# Reading a minibinder's interface with a polyketide cyclase

The binder covers a mixed surface on a polyketide cyclase from Actinomycetes: a β-strand with several charged side chains, nearby loops, and a helix that begins hydrophobic and ends rich in arginine. The 79-residue minibinder meets it with two strands and two helices.

Target sequence: MWKRYVRTAAWSSWAPQIRAVEAEAELRAGMRGRVVPVVGPGVDFVVEAVDHRARTWQWSVRMGPVRMRLWHGVRARMPSGTEAELRLDGPAPVVVAYAPLARRALRRLVRG

Starting binder: PPPPATLEEDEDDNMYLLQRNNLALTTEEQERRIMRFNRRLAMKQLRRFMRKKRAGKLSDKERAELKFLILGMRIAARQ

Co-folded model of the target and the binder:
Amino acid sequence: MWKRYVRTAAWSSWAPQIRAVEAEAELRAGMRGRVVPVVGPGVDFVVEAVDHRARTWQWSVRMGPVRMRLWHGVRARMPSGTEAELRLDGPAPVVVAYAPLARRALRRLVRG
Amino acid sequence: PPPPATLEEDEDDNMYLLQRNNLALTTEEQERRIMRFNRRLAMKQLRRFMRKKRAGKLSDKERAELKFLILGMRIAARQ
């Protein structure tokens, strides 16, 4: 599961809103890239932090004047399974619009 | 740290609209409740933007936010 975050080419496999990722192959603090969504304009991003031990990472995304910051974490779930957590920080209309898609993506990430 | 303040209308519901996903996380009732709140908030934002647009008061940032809101609502409706 953590590898599906780290390998940027794998993002489209669990996030149905993503067509492609134009970035380095592996997630790295300070890296920049572009998400090409299935629908809508491309999204530029900067990876702010990656913690492979804690399995957390944080990034900022931009579309013109619109910004959002995302924090991701992965943890094992007792007695079995995996928890994926996502926190969104951005303008209310942007967060509200994205939240249902993000929930679907997280469900695919933990099940797949 | 706490989630973004812009979604603090229902703090308990708002793991900032995102939840840890295990088999117990997304009961049908919980999912419906969250989706209803999200839809209500989206419609509130849309009405605010449309009022400002009719008045000619949308900034460039607000125009971009409105486009994103409409796109997200259309995608969510397709499921």

All structures and binding effects here are computed, and confirming them would take experiments. Each variant is built on the current lead, initially the starting binder, and its mutations carry forward only if it becomes the lead.

## 1. M15H

Binder Met15, in the second strand, rests against target Glu85. The model says M15H leaves the interface about as strong. The binder shifts, and His15 makes a backbone hydrogen bond with target Gly90, perhaps trading one contact for another.

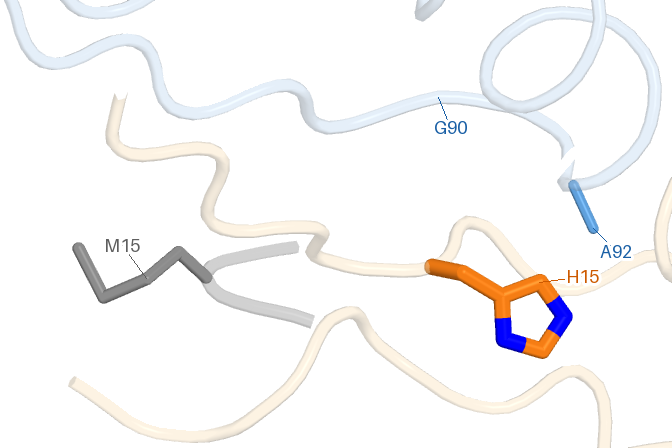
M15H near target Gly90 and Ala92, with the old binder overlaid on the new pose (old side chain gray, new orange, target residues blue). Here and below, any dashes link polar atoms that lie close in one sampled model; the text goes by what most predictions agree on, which may be fewer bonds.

## 2. L18F/R20S/E31Y

Binder Leu18 touches target Arg103 and Leu106, Arg20 touches target Glu83 and Glu85, and Glu31 forms a salt bridge with target Arg103. With these mutations, predicted affinity slips. No reliable bound arrangement emerges, so contacts cannot explain the loss or single out a mutation.

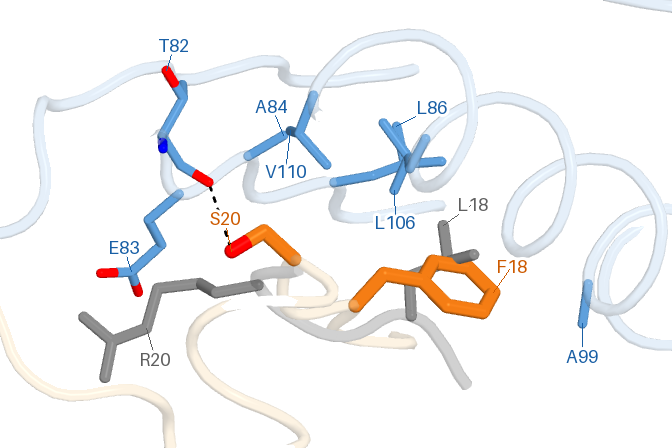
L18F/R20S with target residues including Glu83, Leu86 and Leu106.

## 3. T6Y/T26Q/L71F

Binder Thr6 has no consistent partner, Thr26 grazes target Arg103 and Arg107, and Leu71 grazes target Val39 and Gly40. The computed effect is to leave binding as it is. Phe71 settles against target Val39, apparently adding little, while the other two positions remain peripheral.

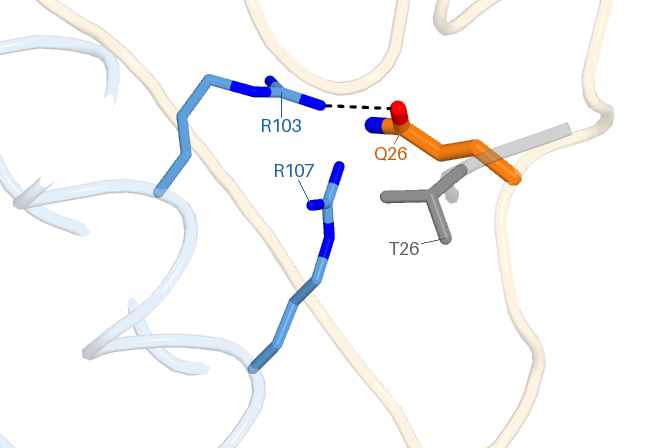
T26Q beside target Arg103 and Arg107.

## 4. P4F

Pro4, in the binder's opening loop, makes no lasting target contact. For predicted binding, P4F is inconsequential. Phe4 also finds no steady partner, which probably leaves its ring with nothing to contribute.

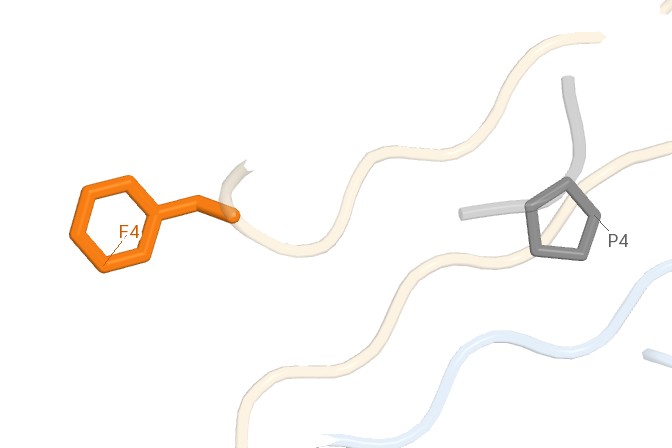
P4F in overlaid poses, with no target residue close enough to draw.

## 5. N22A

Binder Asn22 lies in a loop against target Arg77. For N22A, expected affinity stays level with the current lead. Ala22 only brushes target Ala84, suggesting that the Arg77 contact is dispensable.

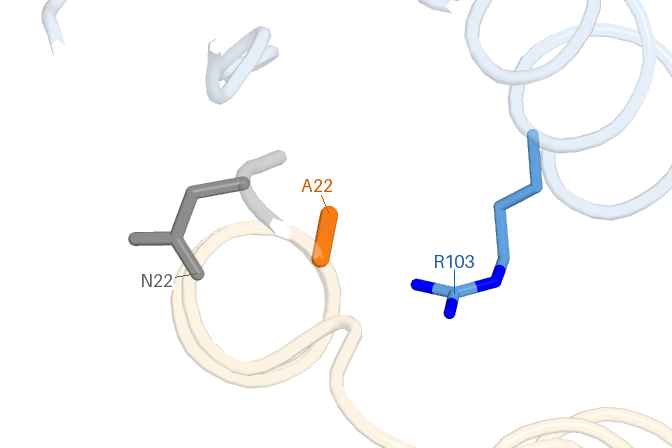
N22A in overlaid poses, with target Arg103.

## 6. T26S

Binder loop residue Thr26 skims target Arg103 and Arg107. This variant is predicted to bind about as strongly as the current lead. The pose shifts, Ser26 skims only Arg103, and binder Asn38 leaves target Pro100. Threonine's methyl group seems unimportant here.

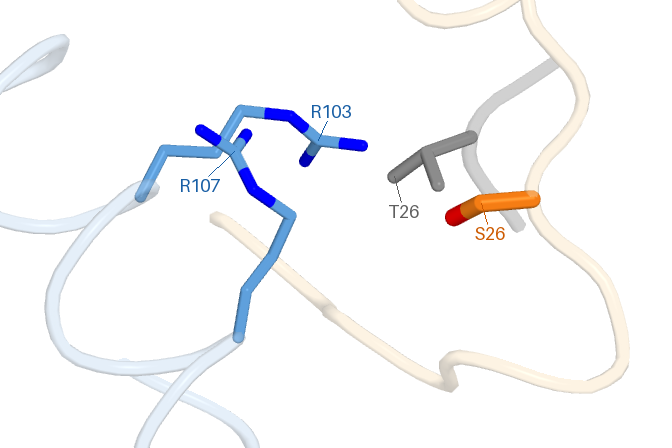
T26S beside target Arg103 and Arg107.

## 7. N21V

Asn21, in the binder's second strand, lightly touches both the target's strand, around Ala84, and its helix, around Leu106. The model says N21V strengthens the interface, making this the current lead.

Val21 nestles against target Arg103 and Leu106, while binder Leu23 and Met35 gain contacts with target Arg107 and Arg103, respectively. Valine favors strands and probably suits this partly hydrophobic spot better than a polar amide does.

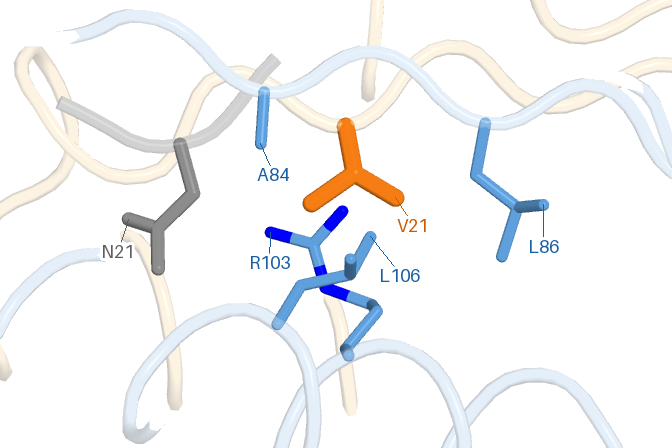
N21V in overlaid poses, with target Ala84, Leu86, Arg103 and Leu106.

## 8. E31Q

Glu31, in the binder's first helix, now forms salt bridges with target Arg103 and Arg107. With E31Q, predicted affinity slips. Gln31 hardly reaches Arg103, the pose shifts, and binder Val21 and Ile34 also lose their packing against that arginine. Glutamine is similar in size to glutamate, so the missing charge is the likely cause.

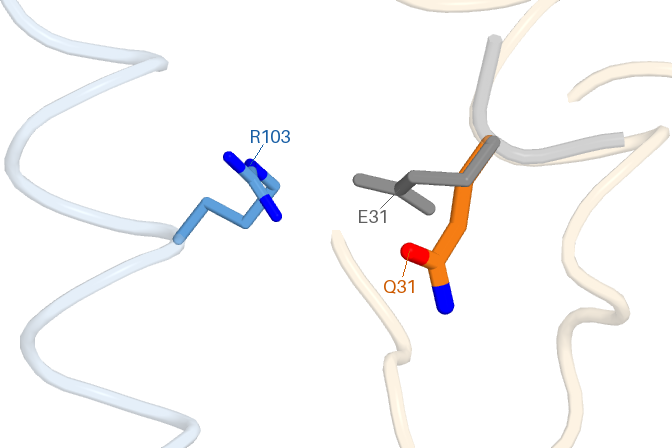
E31Q in overlaid poses, with target Arg103.

## 9. F68I

Phe68, in the binder's second helix, sits against target Met63, Val94 and Ala97. The computed effect of F68I is stronger binding, and it becomes the current lead. Ile68 keeps Met63 and Val94 and exchanges Ala97 for target Val66. A smaller, branched side chain may fit this hydrophobic patch better than a flat ring.

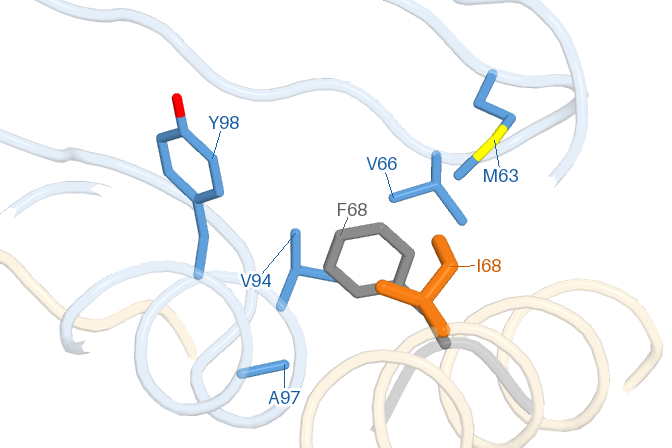
F68I among target Met63, Val66, Val94, Ala97 and Tyr98.

## 10. Y16E

Tyr16, in the binder's second strand, lies across target Arg87 and Asp89. For modelled binding, Y16E makes little difference. Glu16 only grazes that stretch, where attraction to Arg87 may offset lost packing and repulsion from Asp89.

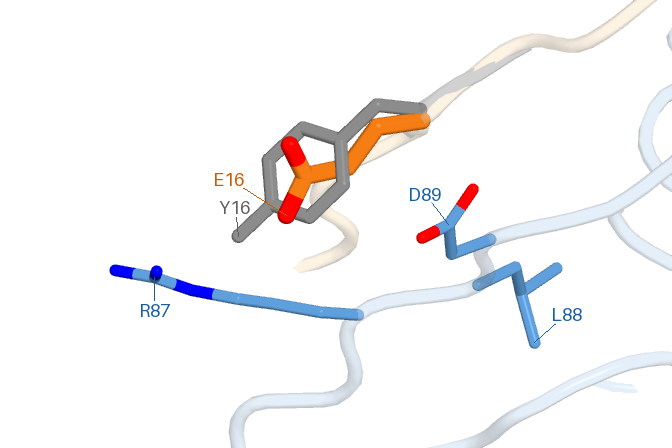
Y16E opposite target Arg87, Leu88 and Asp89.

## 11. Y16F

This mutation removes the hydroxyl from binder Tyr16, which touches target Arg87 and Asp89. Predicted affinity stays level. Phe16 retains only Arg87, so the hydroxyl appears to contribute little.

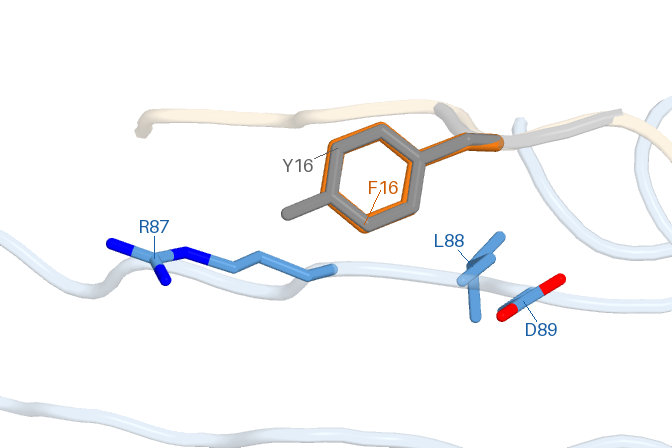
Y16F opposite target Arg87, Leu88 and Asp89.

## 12. Y16R

Here a positive side chain replaces binder Tyr16 over target Arg87 and Asp89. The variant is predicted to bind more strongly than the current lead and replaces it.

Arg16 lies against Asp89, though close to the like charge of Arg87, and binder Leu25 gains contact with target Arg77. Attraction to Asp89 may outweigh the repulsion, although the tolerance of glutamate suggests that charge is not the whole explanation.

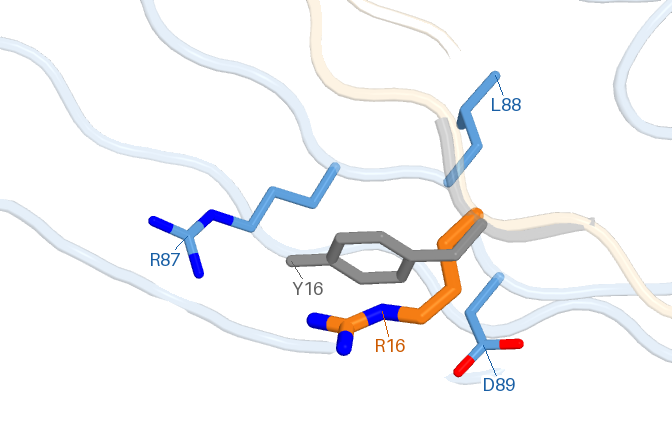
Y16R opposite target Arg87, Leu88 and Asp89.

## 13. D13P/E31D/A42R

Binder Asp13 shares a backbone hydrogen bond with target Ala92, Glu31 pairs with target Arg103 and Arg107, and Ala42 grazes target Val96. The model says these mutations greatly weaken the interface.

Pro13 loses the backbone bond, Asp31 keeps both salt bridges without the earlier packing, and Arg42 presses on Val96. Proline lacks an amide hydrogen and could disrupt strand pairing, but the shorter acid or the bulky arginine could also be responsible.

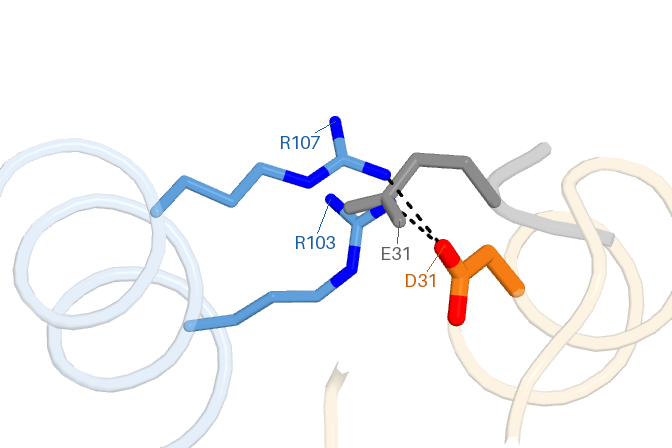
E31D beside target Arg103 and Arg107.

## 14. L7Y/D13G/F49L

Leu7, in the binder's first strand, has no steady partner, Asp13 bonds to the backbone of target Ala92, and Phe49, in the first helix, touches target Pro93. With these mutations, predicted affinity climbs, giving a new current lead.

Tyr7 reaches target Val96, while Gly13 and Leu49 preserve their predecessors' contacts. Binder Glu9 and Ala42 also settle against Ala92 and Val96, respectively. Fuller coverage of the target's hydrophobic helix may explain the gain, though no mutation is tested alone.

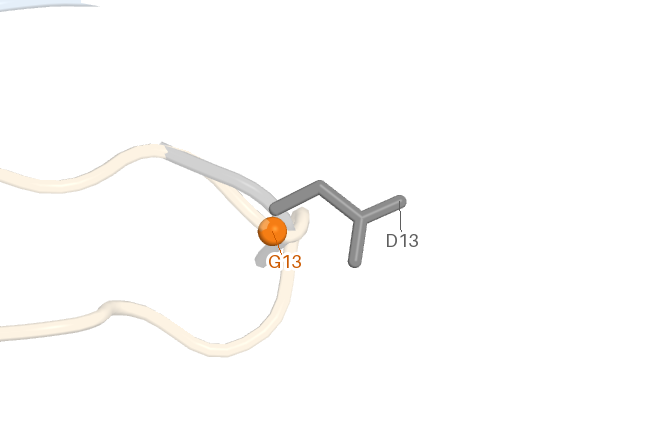
D13G, with no target residue close enough to draw.

## 15. E9V/L17V/V21M

Binder Glu9 touches target Ala92, Leu17 touches target Leu88, Val95 and Ala99, and Val21 touches target Arg103, Leu106 and Arg107. Together the mutations leave computed binding about where it is.

Val9 loses its contact and Val17 packs against only Val95, while Met21 adds target Val110. Backbone bonds at binder positions 17 and 21 persist, and the packing changes may cancel.

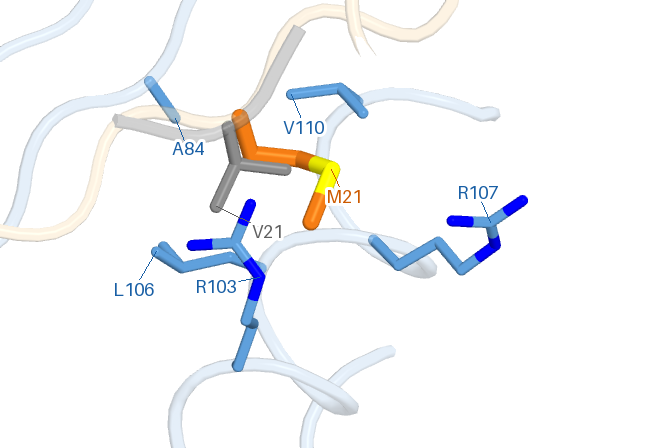
V21M among target Ala84, Arg103, Leu106, Arg107 and Val110.

## 16. R16Q/M35I/A76Y

Binder Arg16 now forms a salt bridge with target Asp89, Met35 touches target Pro100 and Arg103, and Ala76 touches Pro100 too. For predicted binding, the combination is inconsequential.

Gln16 loses the salt bridge and Ile35 loses Arg103, while Tyr76 reaches target Leu101 and hydrogen-bonds to target Arg104. Again, gains may mask losses.

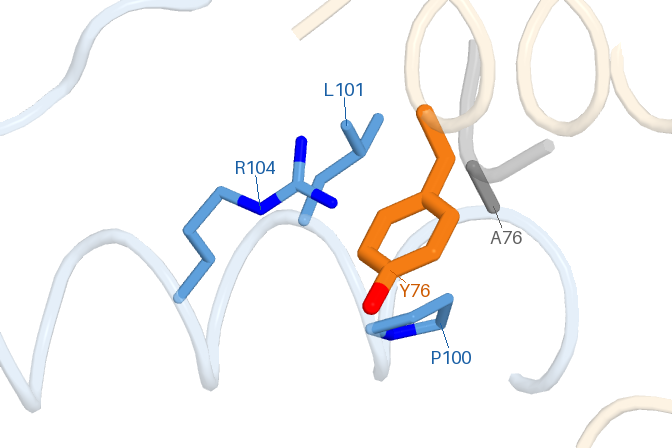
A76Y beside target Pro100, Leu101 and Arg104.

## What this target wants from a binder

Variant 14 is the best overall. It carries L7Y/D13G/Y16R/N21V/F49L/F68I and is predicted to bind far better than the starting design.

Final binder: PPPPATYEEDEDGNMRLLQRVNLALTTEEQERRIMRFNRRLAMKQLRRLMRKKRAGKLSDKERAELKILILGMRIAARQ

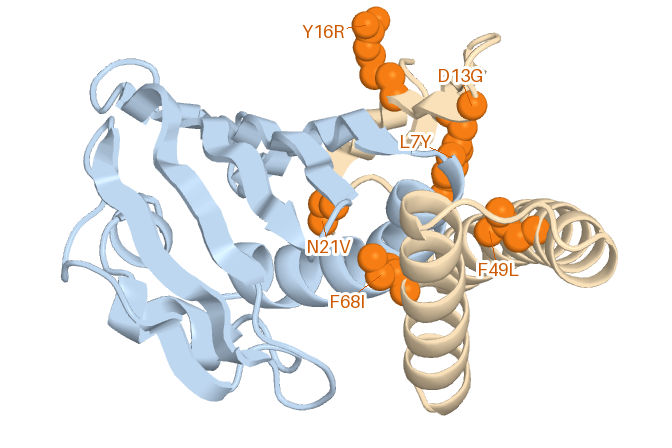
The final complex, with the target pale blue, the binder pale orange and side chains changed from the start as orange spheres.

The predictions favor a binder strand whose positions 13, 15, 17, 19 and 21 make backbone hydrogen bonds along the target from Ala92 to Ala84. On that strand, they prefer a hydrophobic residue such as valine at 21, facing target Leu106, and arginine at 16, near target Asp89, although position 16 tolerates variety.

Along the target's helix, the favored chemistry follows the surface. The hydrophobic end suits isoleucine at binder position 68 and, on evidence from a combined variant, Tyr7 and Leu49. Target Arg103 and Arg107 call for glutamate at binder position 31. Binder positions 4, 22 and 26 appear indifferent to the mutations tried.

The predictions argue against neutralizing binder Glu31. Less certainly, because these mutations come only in groups, they also discourage proline in the pairing strand, L18F/R20S, aspartate at 31 and arginine at 42.